A glycine sits in an exposed helix of limonene-1,2-epoxide hydrolase from Alphaproteobacteria, leaving the backbone uncovered among larger neighbors. This helix, a nearby strand and the C-terminal region form the site for a 63-residue helical minibinder.

Target sequence: MPTPIETVSAFCATFVEDGGRPAVRRWFTPTTRWVNEGISVTTGADEAIAMIDGLETSMGISTVHIDMLAIATDGTRVLTERLDRFERADGSEIGRVMIMGIFELEGDKIVEWRDYFDVTAVQKFSAG

Starting binder: MEEEKRKINEIYERLIAHARAIIDDPEVAEEYFEEKGNPPEGRERIKAFLRRQVKELEEEIRK

Predicted starting complex, target first:
């Protein structure tokens, strides 16, 4: 059984593939909540992928590179400090955002993922 | 500050347009769900999520 930190690290490392869709399919359960406070809450992998599809269509996001800056556990949750870098299909950078994220696990699956970030940082990406 | 709000609202409007196309246009919906491999029995659940997303984003724009 991988540790909580090992599980979250593998999930984040896989997120570079296909906008994160394989990572979501592998580590989410049918009831997993992915929370982006003030923006969306999805339940399960299909809703998460629909959200990823919408972001791709609306902002051109093709690839998400997750740079793990700090990772820790309190014994029941995993807390992350990340720099998420967003790229278009041609590899040019849309932008980047610092995120504080919390993961709750059951076994080797993610049951809740809450991301907190400054939404104004994301709007600056669309400006150019 | 007002310019930043306009830019976030433009992003929200594009997300809304994407979702509404899938919700409201049967040809767009069929193409989307076939491309993504979503079987028929799960499609209404995804549309329900998209409707919630639209409603929430419209509320954010009006703030």
């Amino acid at each position: 059984m991988p540790t909580p930190i090992e599980t979250v690290s593998a999930f984040c490392a896989t997120f570079v593939e296909d906008g994160g869709r394989p990572a979501v399919r592998r580590w989410f359960t049918p009831t997993t909540r992915w929370v982006n406070e003030g923006i969306s809450v999805t339940t399960g992998a299909d809703e998460a992928i629909a959200m990823i599809d919408g972001l791709e269509t609306s902002m051109g996001i093709s690839t998400v590179h997750i740079d793990m800056l700090a990772i820790a556990t309190d014994g029941t949750r995993v807390l992350t400090e990340r720099l998420d870098r967003f790229e278009r299909a041609d590899g040019s950078e849309i932008g980047r955002v610092m995120i504080m994220g919390i993961f709750e696990l059951e076994g080797d699956k993610i049951v809740e993922w809450r991301d907190y970030f400054d939404v104004t940082a994301v709007q600056k990406f669309s400006a150019g | 500050m007002e310019e930043e709000k306009r830019k976030i609202n433009e992003i929200y409007e594009r997300l809304i347009a994407h979702a509404r196309a899938i919700i409201d246009d049967p040809e767009v919906a069929e193409e989307y769900f076939e491309e993504k491999g979503n079987p028929p029995e799960g499609r209404e659940r995804i549309k329900a999520f998209l409707r919630r997303q639209v409603k929430e984003l419209e509320e954010e724009i009006r703030k």

All structures and binding outcomes here are computed, not measured. Each trial makes substitutions in the binder and is compared with the reference, the best design so far.

Trial 1 makes H18->W in the binder's first helix, where histidine touches that glycine, target G54, along with T57. The variant is predicted to bind better and becomes the reference. Tryptophan keeps both contacts and adds target A50 and D53, probably because its broad ring covers more of the surface around the glycine. Binder Q53 also gains a hydrogen bond to the backbone of target I39.

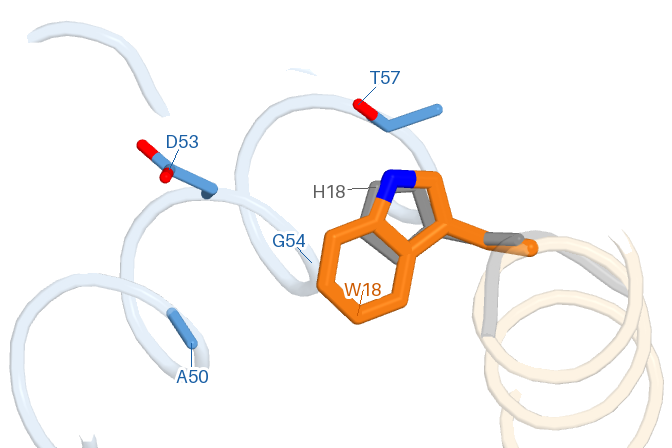
H18->W, with the old side chain gray, the new one orange, and target A50, D53, G54 and T57 blue. Here and below, any dashes link polar atoms that lie close in one sampled model; the description keeps to bonds found in a majority of the models.

Trial 2, Y32->H, replaces a second-helix tyrosine that rests against target D53 and hydrogen-bonds to it. Predicted binding is far worse, and the binder can no longer be placed reliably. Histidine may be too short to reach the aspartate.

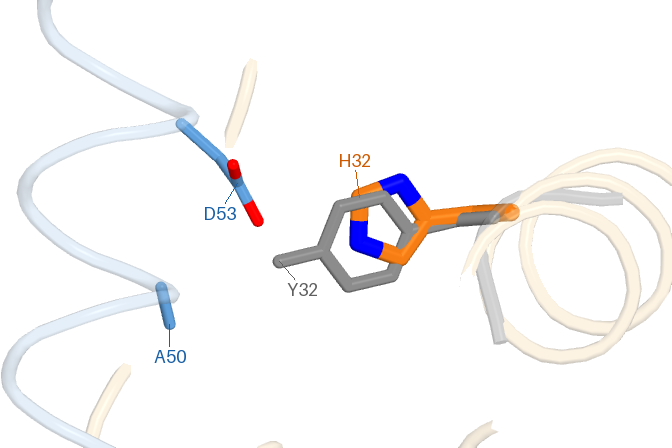
Y32->H overlaid on the reference pose, with target A50 and D53.

Also in the second helix, trial 3 makes K36->G. The lysine forms a salt bridge with target D53, close to the like charge of target R21. This design ranks far worse, with no dependable binding geometry. Losing the bridge, and perhaps loosening the helix, probably outweighs any relief from repulsion.

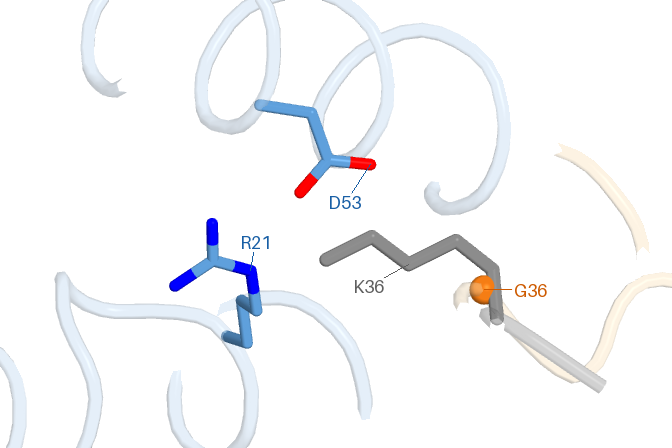
K36->G overlaid on the reference pose, with target R21 and D53.

Trial 4 combines K7->H, W18->Q and F49->N. First-helix K7 touches target Q123, W18 covers the glycine patch, and third-helix F49 lies against target T42 and E47. The result is a far poorer predicted binder whose placement is uncertain. Losing two aromatic surfaces is a plausible cause, though the three effects cannot be separated.

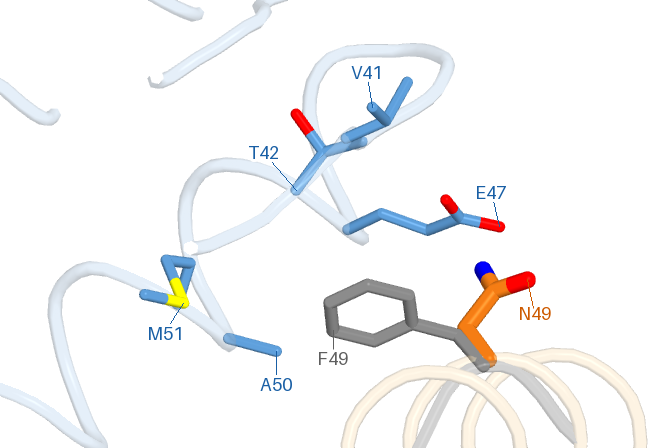
F49->N overlaid on the reference pose, with target V41, T42, E47, A50 and M51.

Trial 5 combines I8->R, L15->F and E56->K. In the first helix, I8 touches target V119, T120 and Q123, and L15 touches target G54; third-helix E56 has no consistent partner. The design is predicted to bind far more tightly, and all three substitutions enter the reference. R8 retains only target Q123, F15 spans target M51, G54 and S58, and K56 hydrogen-bonds to the backbone of target G38. Broader packing and the new bond may both contribute, but neither is tested alone here.

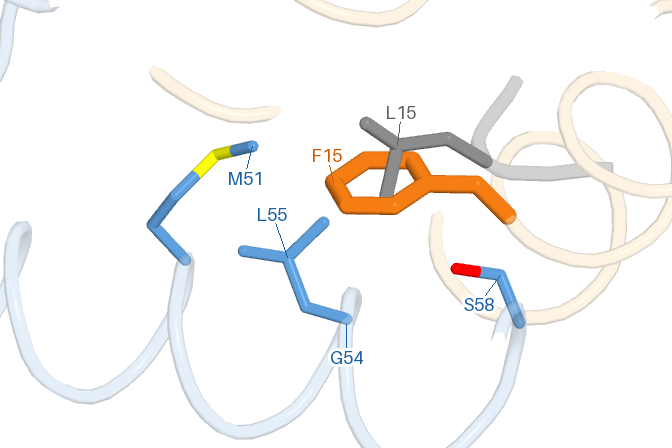
L15->F beside target M51, G54, L55 and S58.

Trial 6 makes W18->F, K36->R and Q53->S. W18 lies against target D53, G54 and T57, and K36 pairs with that aspartate. Third-helix Q53 bonds to the target's I39 backbone and touches its S40 and M51. Together the substitutions are expected to hurt greatly. F18 and R36 keep their predecessors' partners, whereas S53 has no lasting contact. That suggests the glutamine is missed, although the smaller ring or bulkier cation could also matter.

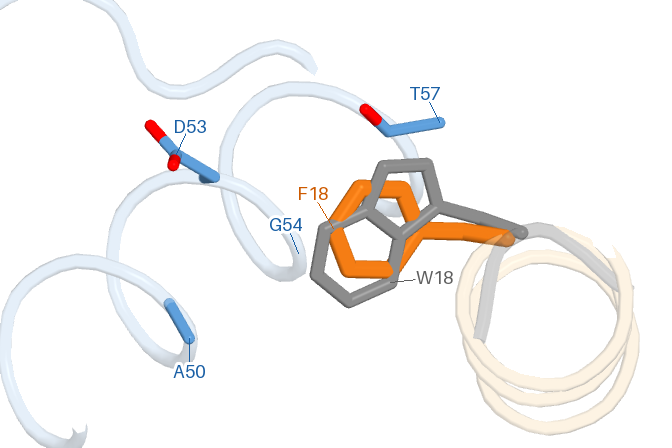
W18->F beside target A50, D53, G54 and T57.

In trial 7, F49->K replaces a ring touching target T42, E47, A50 and M51. Predicted binding is about the same, so the reference stands. Lysine touches target E47 and hydrogen-bonds to the backbone of target V41, which may offset the lost nonpolar packing.

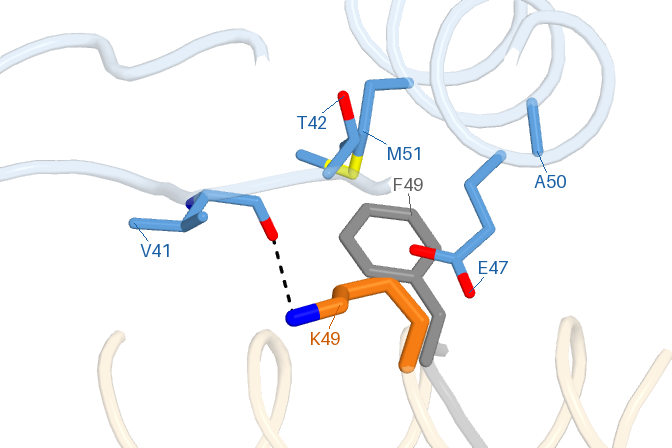
F49->K beside target V41, T42, E47, A50 and M51.

Trial 8, R8->P, changes the arginine resting on target Q123. The variant ranks far worse. The binder shifts, proline finds no regular partner, binder K7 leaves target S126, and binder I11 and F15 leave target S58. Proline lacks the backbone hydrogen-bond donor that a helix uses, so it probably distorts this stretch.

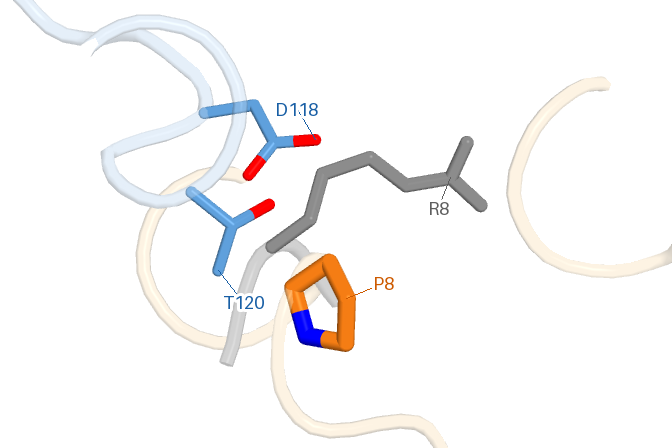
R8->P with the earlier binder overlaid on the new pose, near target D118 and T120.

Trial 9 makes F49->Y, at the ring that meets target T42, E47, A50 and M51. The ranking hardly moves, and the reference keeps phenylalanine. Tyrosine holds the same partners, though binder F15 and Q53 lose touch with target M51. The added hydroxyl appears to offer little.

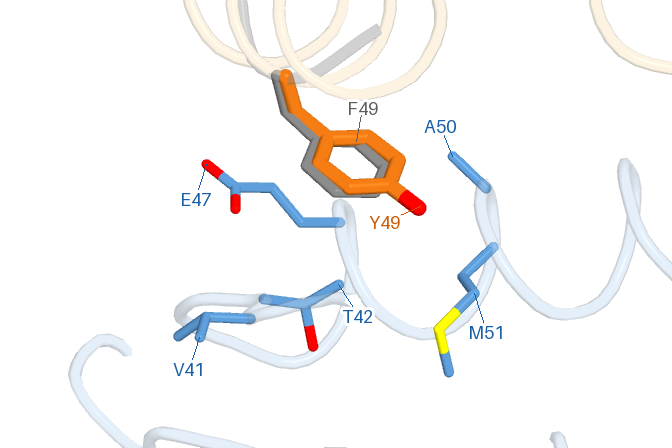
F49->Y beside target V41, T42, E47, A50 and M51.

Trial 10 is K7->F, where lysine now touches target S126. Predicted binding is essentially unchanged, and the substitution is not kept. The ring reaches target A127 as well, but extra contact with a possibly mobile chain end may be worth little.

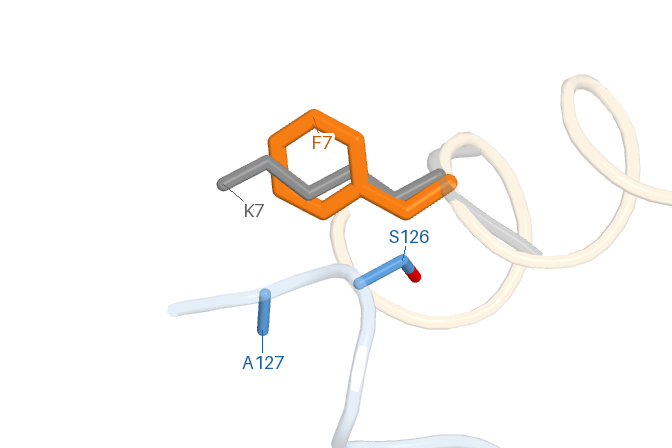
K7->F beside target S126 and A127.

Trial 11, W18->L, replaces the ring lying over target D53, G54 and T57. This variant is predicted to bind far more weakly, and no trustworthy pose emerges. Hydrophobicity alone seems insufficient: branched leucine cannot supply tryptophan's wide, flat face.

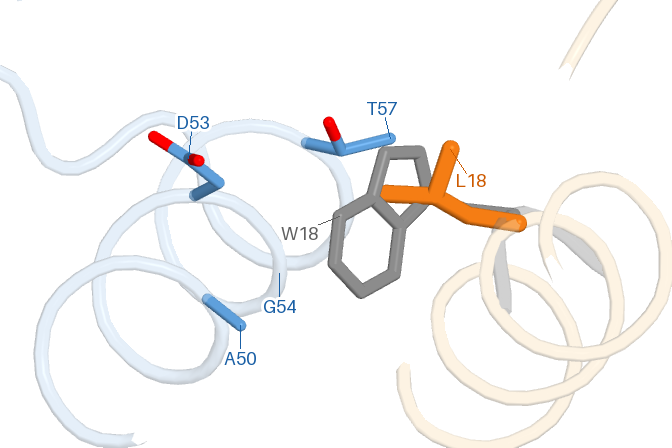
W18->L overlaid on the reference pose, with target A50, D53, G54 and T57.

In trial 12, F15->V changes the neighboring ring, which touches target M51, G54 and S58. It ranks far worse. Valine retains only target S58, adding a backbone hydrogen bond there, while binder I11 loses that serine and binder Q53 loses target M51. Valine is probably too short to cover the glycine, and it also favors helices less.

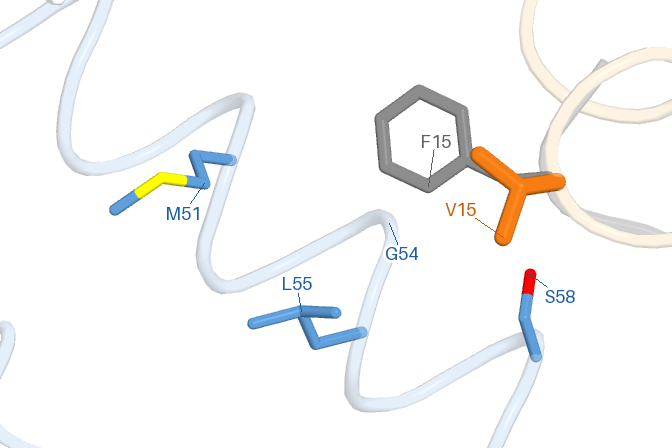
F15->V beside target M51, G54, L55 and S58.

Trial 13 makes R14->L in the first helix, where arginine leans on target S58 and hydrogen-bonds to its backbone. The two designs rank about equally, so arginine stays. Leucine keeps the packing without the bond, suggesting that this bond adds little.

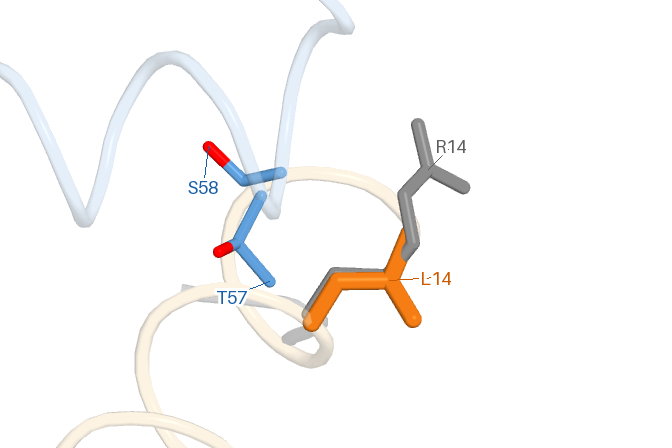
R14->L beside target T57 and S58.

Trial 14, N38->V, alters a binder loop residue that hydrogen-bonds to target D46. The substitution is expected to help and joins the reference. Valine rests against that aspartate, and binder I46 gains contact with target E47. An exposed hydrogen bond competes with water, so closer packing may more than repay its loss.

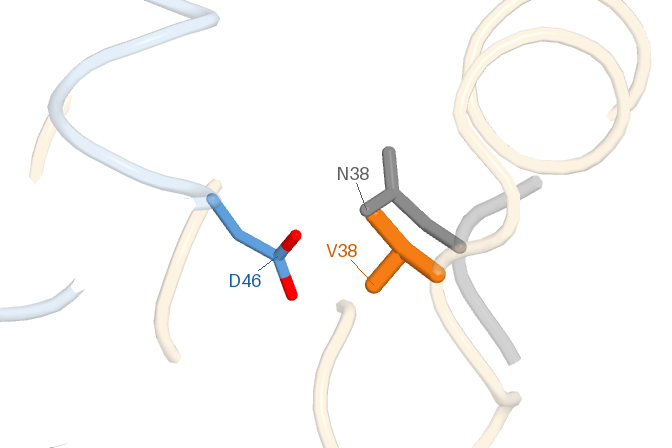
N38->V beside target D46.

Trial 15 combines R14->V, W18->Q and Q53->T. The original residues engage target S58, the glycine patch, and target I39 and M51, respectively. This is a far poorer predicted binder. V14 touches target T57 and S58, Q18 keeps only target T57, and T53 just grazes target M51, although binder K56 picks up a bond to the target's I39 backbone. Losing tryptophan is a likely contributor, given trial 11, but its share is not isolated.

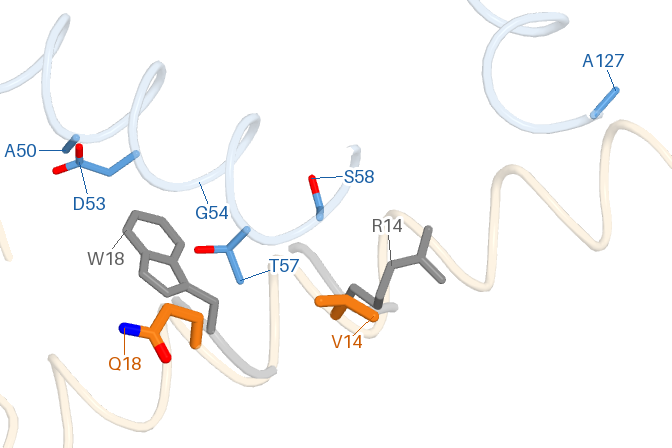
W18->Q and R14->V beside target A50, D53, G54, T57, S58 and A127.

Trial 16, F15->Y, adds a hydroxyl to the ring on target M51, G54 and S58. The variant is predicted to bind worse. Tyrosine keeps the glycine and serine, but both it and binder Q53 lose the methionine, while binder R52 gains a salt bridge with target E47. The polar hydroxyl may sit poorly beside the nonpolar methionine.

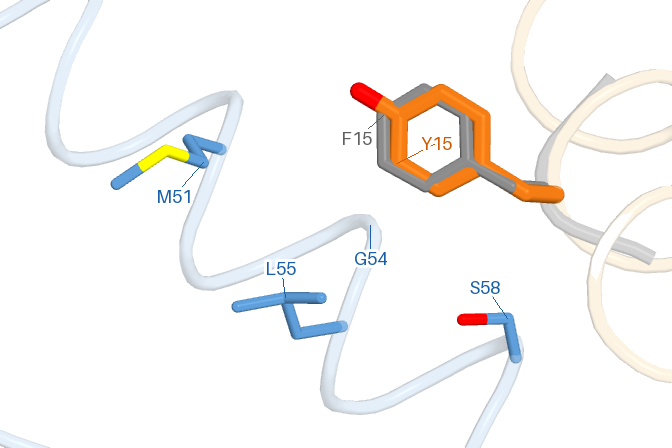
F15->Y beside target M51, G54, L55 and S58.

The best design overall comes from trial 14 and carries I8->R, L15->F, H18->W, N38->V and E56->K. It ranks far better than the start, with a confidently predicted interface.

Final binder: MEEEKRKRNEIYERFIAWARAIIDDPEVAEEYFEEKGVPPEGRERIKAFLRRQVKKLEEEIRK

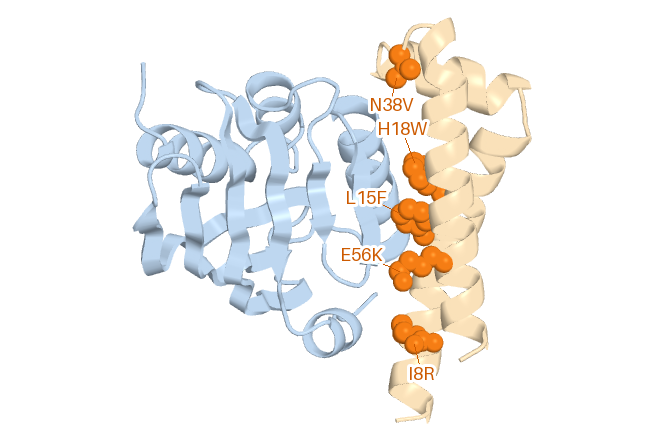
The final complex, with the target pale blue, the binder pale orange, and side chains that differ from the start as orange spheres.

The predictions favor aromatic cover around target G54: tryptophan at binder position 18 and phenylalanine at 15, the latter also reaching target M51. They favor keeping binder Y32 and K36 as hydrogen-bond and salt-bridge partners for target D53, and valine over asparagine at binder position 38. Long hydrogen-bonding side chains at binder positions 53 and 56 appear to suit the target backbone at I39 and G38, though that evidence comes only from combined substitutions.

Binder positions 7, 14 and 49 tolerate the single substitutions tried. The changes to avoid in the binder, as modelled, are smaller side chains at 18, valine or tyrosine at 15, shortening the partners of target D53, and proline at position 8 in the first helix.